Biochemist: The target is the lipoprotein-releasing system ATP-binding protein LolD, from Eubacteriales.

Its sequence is: MKIELKDIKKSYQIPGQDEFKVLKGINFLISQGEYISIIGRSGCGKTTLLKIVGLLDIPTEGDVIIDGVKEKELWNDELADLRRRKLGFIFQDYFLLEHLTVLDNMILPALLDKAEEKKSLERAEELANYLQIDNRLLLKYPKELSGGEKQRVAIARALFNDPDILLADEPSGNLDEQSKKNVEKIFKDLHENINKSILLVTHDLEFAKWSEKCYQLQNGVLVKG

The starting minibinder is: SKRKKKIAKYLKLFIKKLKKLLEEYKKDGGDNEEEIENIEFWILFYEDAYRKMEKKLEEEAKQ

Structure prediction before any mutation:
Amino acid sequence: MKIELKDIKKSYQIPGQDEFKVLKGINFLISQGEYISIIGRSGCGKTTLLKIVGLLDIPTEGDVIIDGVKEKELWNDELADLRRRKLGFIFQDYFLLEHLTVLDNMILPALLDKAEEKKSLERAEELANYLQIDNRLLLKYPKELSGGEKQRVAIARALFNDPDILLADEPSGNLDEQSKKNVEKIFKDLHENINKSILLVTHDLEFAKWSEKCYQLQNGVLVKG
Amino acid sequence: SKRKKKIAKYLKLFIKKLKKLLEEYKKDGGDNEEEIENIEFWILFYEDAYRKMEKKLEEEAKQ
């Protein structure tokens, strides 16, 4: 899967104020198997850019192209299906459902499809082993987990439908140093050994060093980092 | 199924919690625009999941 941004501009209209321009002409491409990071200061538009690549937000101007097809040519249900099946999302906040077990949180993306329960449980155990989530945790609830364990469950959820592209926004921002290093190793392995495409948005330069390409978002435009 | 019904119930409750949290962030008037945007994303994501789960439960009830 390949996603291309052509001259993407994004502005917000705040009532009673001038138009606020966040993105001022972004040209960007993520191809299969690439690990790309975007760095910048808080509030510079990194999350906005990630959301546009993730088909979560519509640009004010420009085109988003998905395997040669413009986003504007797709229906809302088609976009929702792409997001669920082809894209995995990892954010700084875990947003795990507190009243569901770890297992139920992990398999949630598959429950929206016609996946068999037995195959979903096998996939969940495979991902738990891969991400070093102790099988004894699967029947526990998110409040019983450390921040690092919660983030690995969130990564498992993002990987569950075997997406083509992982979109990560500050994925280690709430983690201690050891947990940060564990997430960095997981992302490195996903790229090098599993051949996932990764778009990492972060202010953490040490995390960004693991990417193949690094860009800086500055004054609404991308600059090579 | 009973599992899907339970999950749909908690999806609905969690969406309500996220909407309440969103309103609290908006009232604070602080520099929390990124938090607001992330919560809005998860509301959208879980609302889509809830609608599809409800549709599947309706289909199962007709069998």

Structural biologist: All the structures and outcomes here are computational predictions, assessed at the interface, rather than measurements.

Biochemist: What does E34S do to the binder?

Structural biologist: The modelled interface is about as good as before, so the starting design remains the running best. E34, on binder helix 2, hydrogen-bonds to the backbone of target G43, while serine finds no lasting partner. That bond appears dispensable.

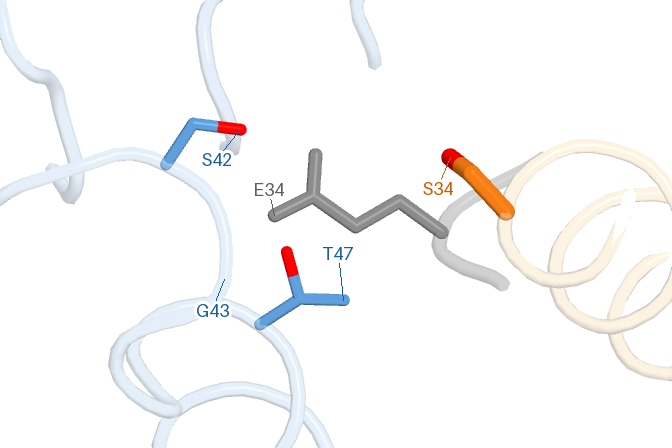
E34S, with the old side chain in gray, the new one in orange, and target S42, G43 and T47 in blue. Throughout, dashed lines are the polar contacts of just the one model drawn; some don't hold up in repeat predictions, and the text doesn't count them.

Biochemist: And F41Y, further along that helix?

Structural biologist: The calculation has no real preference, and F41 stays. Either ring rests against target L56, F89 and F91, and the added hydroxyl gains no hydrogen bond in this hydrophobic patch.

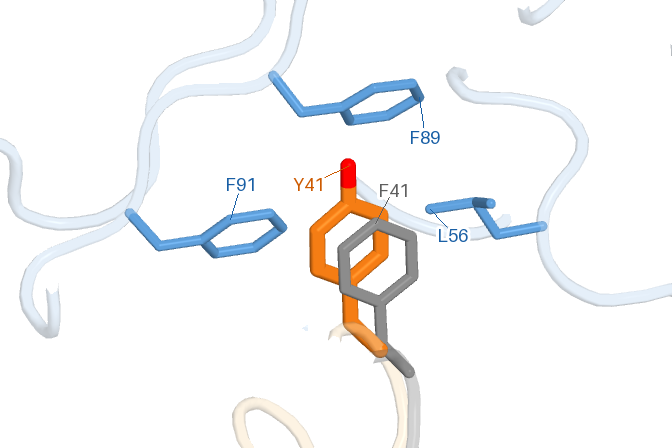
F41Y beside target L56, F89 and F91.

Biochemist: What about F41G+M53I?

Structural biologist: It comes out level and is not kept. Glycine gives up the ring's packing and only grazes target L56, while I53 keeps target L111 but loses L112. Elsewhere, binder F14 and L18 leave target F95, and binder E33 and E37 meet target I14 and Y12, respectively. Those gains may offset the losses.

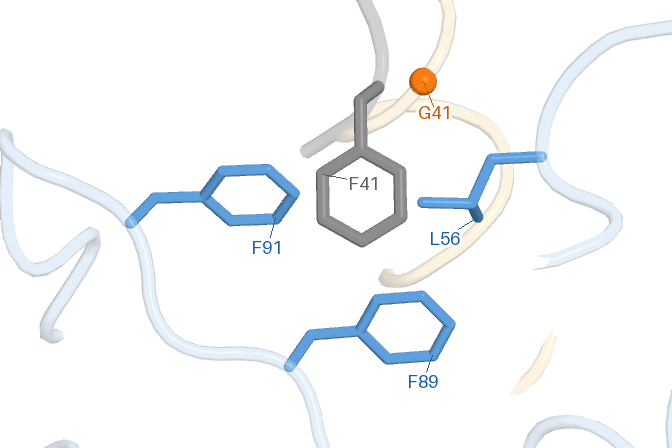
F41G with target L56, F89 and F91.

Biochemist: How does R3K+I7V+K56R fare?

Structural biologist: Again there is little change, and the running best stands. On helix 1, K3 keeps the salt bridge to target D104, loses the one to E117 and meets L111, while V7 still touches target L100. R56 retains the bond to the target's D113 backbone and trades L112 for K114. These conservative mutations mostly redistribute contacts.

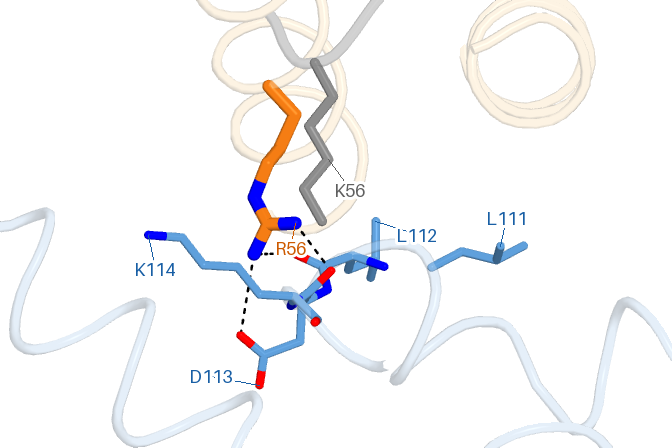
K56R near target L112, D113 and K114.

Biochemist: What happens with Y10S?

Structural biologist: The modelled interface improves, making this the running best. Tyrosine lies against H99 and L100 in a target loop. Serine touches only L100, which binder K6 now reaches too. A smaller side chain may let helix 1 settle more comfortably against that loop.

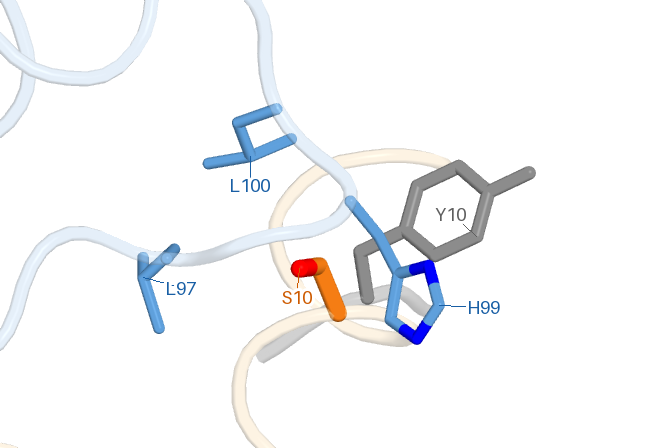
Y10S beside target L97, H99 and L100.

Biochemist: With S10 in place, what does E37M do?

Structural biologist: It makes no appreciable difference and is set aside. The backbone at binder position 37 loses its hydrogen bond to target K51, and methionine meets target Y12. Helix 2 also sheds contacts with target R84, L112 and R157.

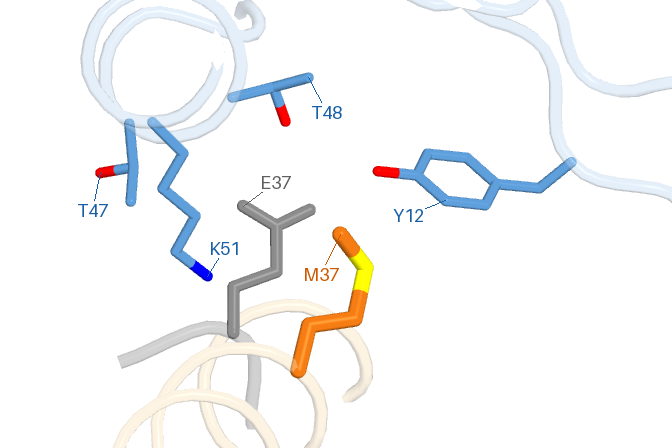
E37M among target Y12, T47, T48 and K51.

Biochemist: And K6M+I7L+L13Y+N38I?

Structural biologist: This mutant is disfavored by the calculation and dropped. It cannot be placed reliably on the target, so its contacts are unknown. In the running best, K6 and I7 touch target L100, K6 pairs with target D104, and L13 and N38 only brush the surface. Methionine cannot form that salt bridge, but any of the mutations could be responsible.

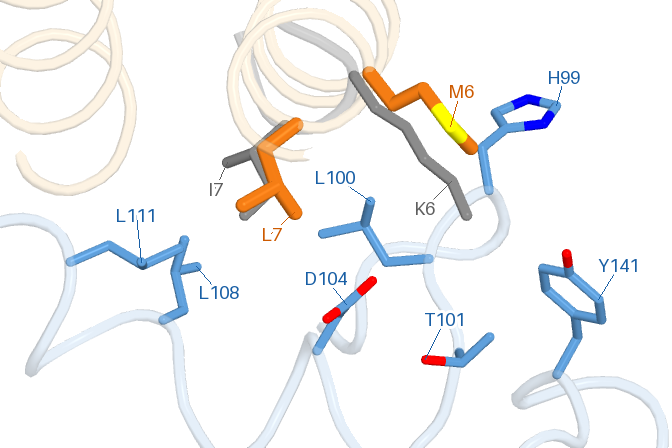
I7L and K6M with target residues including L100 and D104.

Biochemist: What comes of L11I+Y46F?

Structural biologist: The modelled interface deteriorates, so both original residues stay. Each touches target L97, and Y46 also hydrogen-bonds to target R157 and the F95 backbone. Phenylalanine lacks the hydroxyl for such bonds, and isoleucine branches closer to the helix backbone. Either could matter, and there is no trustworthy model of the complex to decide.

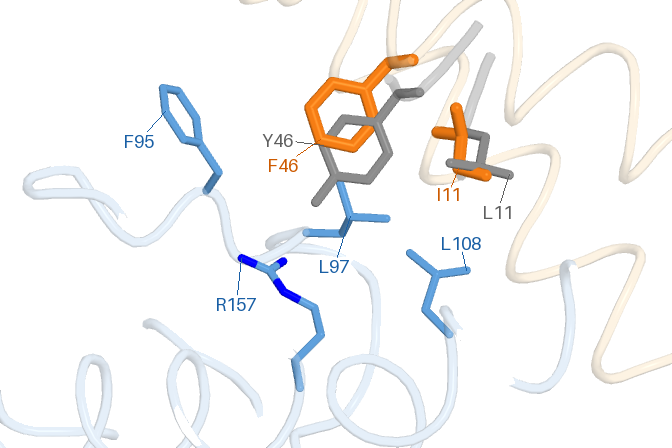
Y46F and L11I with target F95, L97, L108 and R157.

Biochemist: How about M53Y alone?

Structural biologist: The calculation disfavors it, and M53 is retained. Flexible methionine fits against target L111 and L112. A rigid, bulkier ring may not, whereas the smaller isoleucine is tolerated in F41G+M53I. That remains an inference, since this mutant's placement is uncertain.

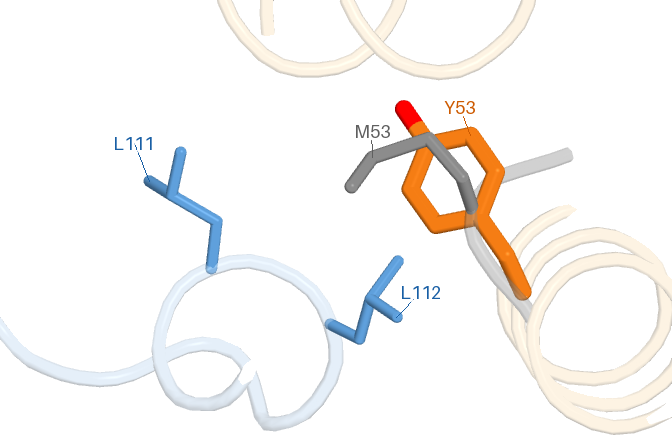
M53Y beside target L111 and L112.

Biochemist: What does K6R+F14P+W42A+K52R give?

Structural biologist: A poorer modelled interface, so nothing carries forward. The mutant has no dependable bound arrangement. It removes binder F14 from target F95 and L97, and binder W42 from target F91, F95 and R157, and proline may distort helix 1. The arginines preserve the charges that pair with target D104 and D81. No single cause can be isolated.

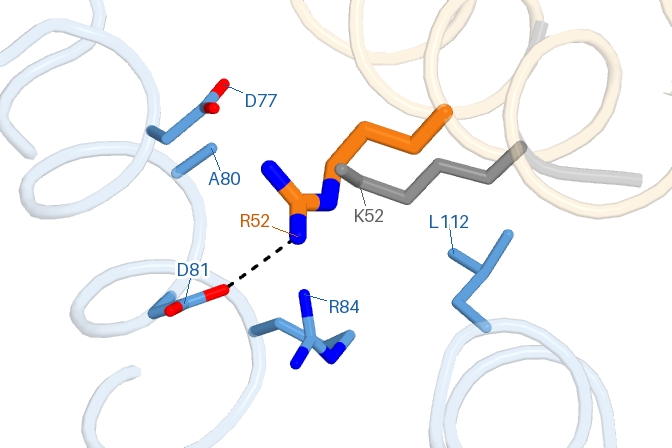
K52R near target D77, D81, R84 and L112.

Biochemist: And I7V+S10A+F14D?

Structural biologist: This one is favored by the calculation and becomes the running best. F14 offers hydrophobic contact with target F95 and L97. Aspartate keeps L97 and hydrogen-bonds to the target's E98 and H99 backbone and the H99 side chain, plausibly suiting the loop's polar groups. But V7 adds target L111 and A10 adds target H99, so the credit cannot be assigned.

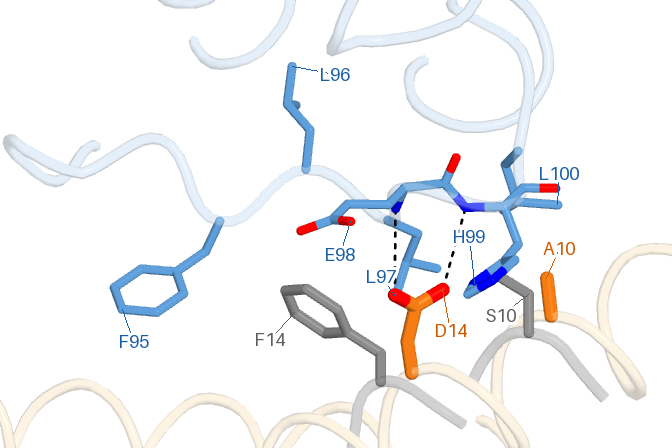
F14D and S10A along target residues F95 to L100.

Biochemist: From there, what about R3V+V7F+A10Y+N38M?

Structural biologist: The modelled interface deteriorates sharply, and the mutant is discarded. With no reliable placement, only the old contacts offer clues. Valine cannot replace R3's salt bridges to target D104 and E117, and large rings at binder positions 7 and 10 may crowd target L100. N38 has only marginal contacts to lose.

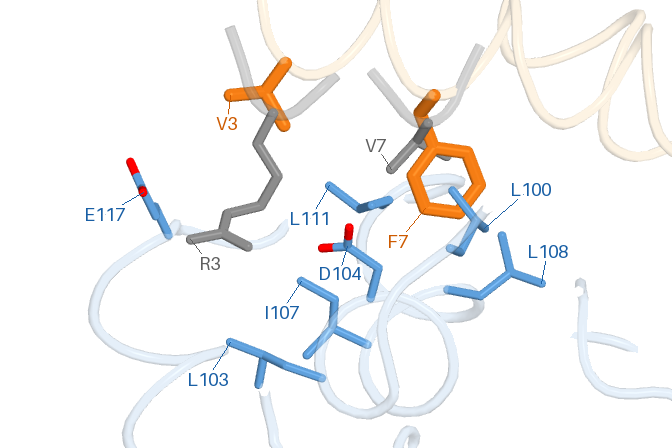
V7F and R3V with target L100, D104, L111 and E117.

Biochemist: How does R3K+K4H+K6R+L11R do?

Structural biologist: It is strongly disfavored, leaving the running best unchanged, and its new contacts cannot be trusted. L11R puts a charge where leucine meets hydrophobic target L97, making it a plausible culprit. R3K is tolerated in an earlier mutant, K4 only skims target L111, and K6R keeps the charge facing target D104, though they may all contribute.

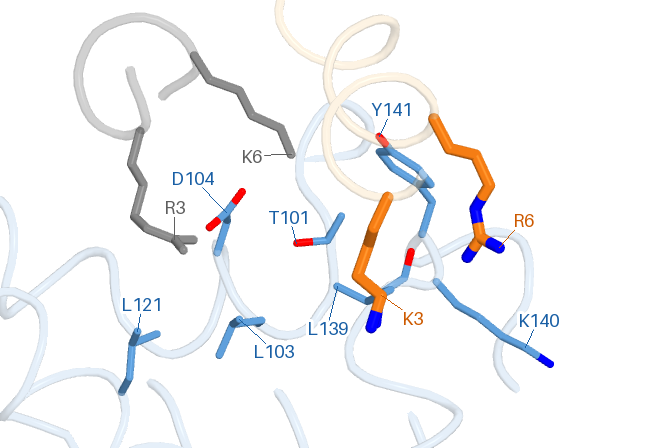
R3K and K6R, laid onto the earlier design's pose, with target T101, L103, D104 and Y141.

Biochemist: What about L13M+E37M+F45W+K52R?

Structural biologist: The modelled interface improves, and all four carry forward. F45 has no consistent partner, whereas the larger tryptophan reaches target L108 and L112. M37 adds packing against target Y12 and T47. M13 still touches target H99, and R52 remains near the like-charged target R84. Extra hydrophobic contact may explain the gain, although E37M alone is neutral in an earlier background and W45 is not isolated.

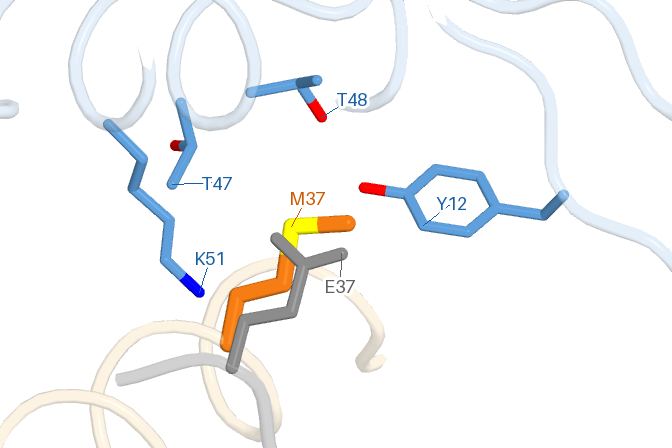
E37M with target Y12, T47, T48 and K51.

Biochemist: And A10S+W42G?

Structural biologist: The calculation favors the pair, giving a new running best. Serine keeps target L100 but loses H99. Glycine gives up tryptophan's packing against target F91, F95 and R157, leaving only a glancing touch on F95. Meanwhile, binder F41 gains target T47 and L50, and binder E34 hydrogen-bonds to target S42. Removing bulk may let helix 2 reseat, since the local losses alone do not explain the result.

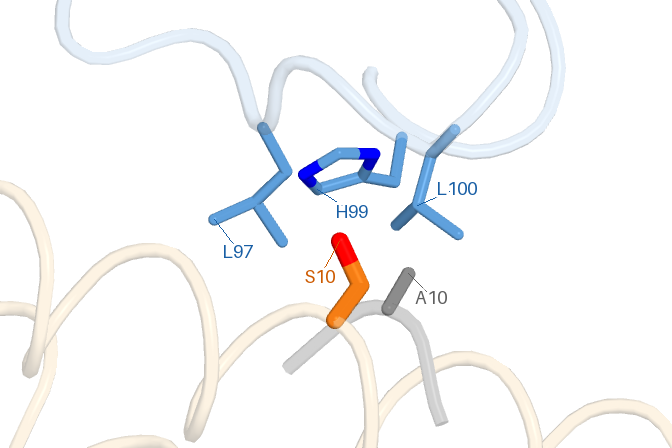
A10S beside target L97, H99 and L100.

Biochemist: What does K56V do?

Structural biologist: It is favored too, and joins the running best. Lysine touches target L112 and bonds to the D113 backbone, while valine lies against target K114. Binder E59 gains a salt bridge to that same lysine. Removing a nearby positive charge may help this pair form.

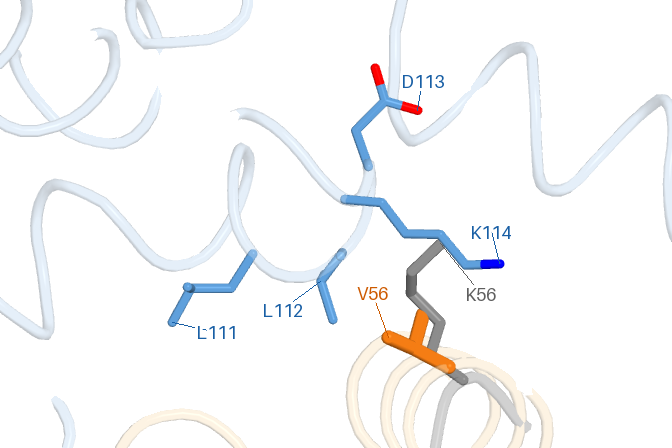
K56V with target L111, L112, D113 and K114.

Biochemist: How about N38K?

Structural biologist: The outcome is essentially unchanged, so N38 stays. Asparagine scarcely reaches the target, while lysine hydrogen-bonds to target Q92 and forms a salt bridge with D169. The cost of taking charged groups out of water may cancel the benefit.

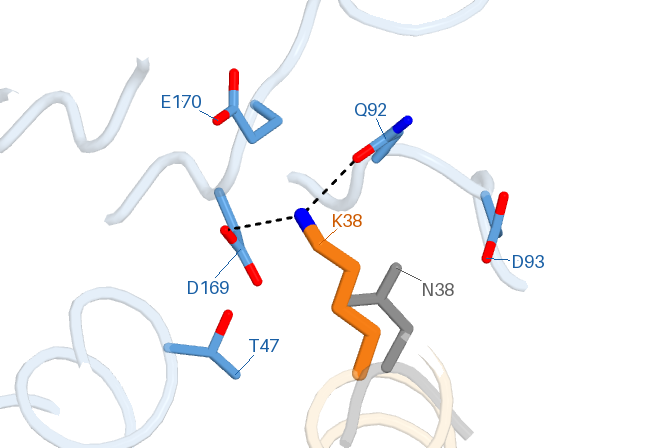
N38K near target Q92, D93 and D169.

Biochemist: And D31N+M37E+N38K+W45Y?

Structural biologist: It is neither favored nor disfavored, and is not adopted. Position 31, in the binder's loop, has no stable contact either way. E37 adds hydrogen bonds to target T48, and K38 bonds to target Q92. W45 by now sits against target L56, F89, F91 and R157, and tyrosine there loses L56 but bonds to R157. The extra polar contacts bring no net gain.

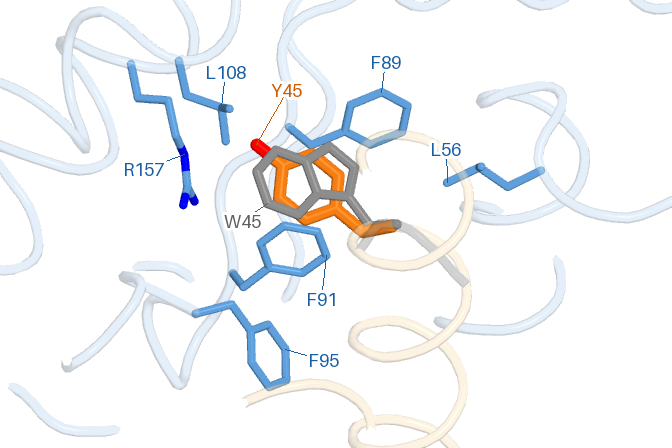
W45Y among target L56, F89, F91 and R157.

Biochemist: Which design is best overall?

Structural biologist: The one carrying I7V+Y10S+L13M+F14D+E37M+W42G+F45W+K52R+K56V. The calculation favors it by a wide margin over the start, and its interface is predicted with confidence.

Its sequence is: SKRKKKVAKSLKMDIKKLKKLLEEYKKDGGDNEEEIMNIEFGILWYEDAYRRMEKVLEEEAKQ

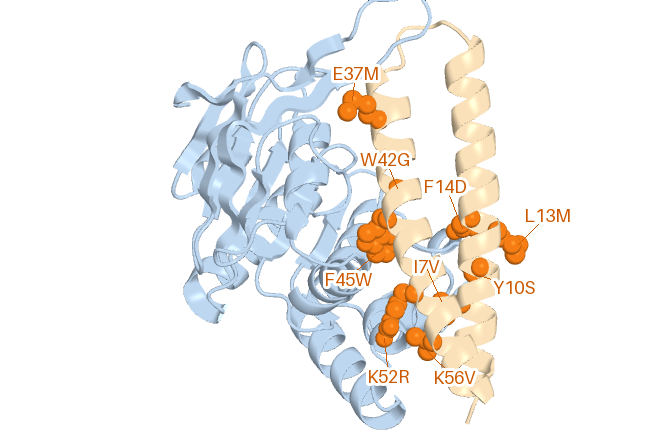
The final complex, with the target in pale blue, the binder in pale orange, and side chains that differ from the start as orange spheres.

Biochemist: So what does this target want from a binder?

Structural biologist: On helix 1, the predictions favor a small residue at position 10 and a modest aliphatic one at 7, both against target L100. Binder L11 and L18 cover target L97 and F95, and D14 bonds to that loop's backbone. Positive side chains complement the target's acids, with R3 meeting D104 and E117, and K17 meeting E98.

On helix 2, they favor aromatic rings at 41 and 45 over target L56, F89 and F91, accompanied by glycine at 42, although an early mutant tolerates losing the ring at 41. Binder Y46 supplies hydrogen bonds to the target backbone, and flexible M53 covers target L111 and L112. Uncharged V56 and acidic E59 suit target K114.

The clearest things to avoid are tyrosines at 10 and 53, each judged by a single mutation. Combined mutants also cast suspicion on a ring at 7, a charge at 11, proline at 14, and losing the charge at 3 or the hydroxyl at 46. Extra polar contacts from 37 and 38 look attractive but bring no predicted advantage.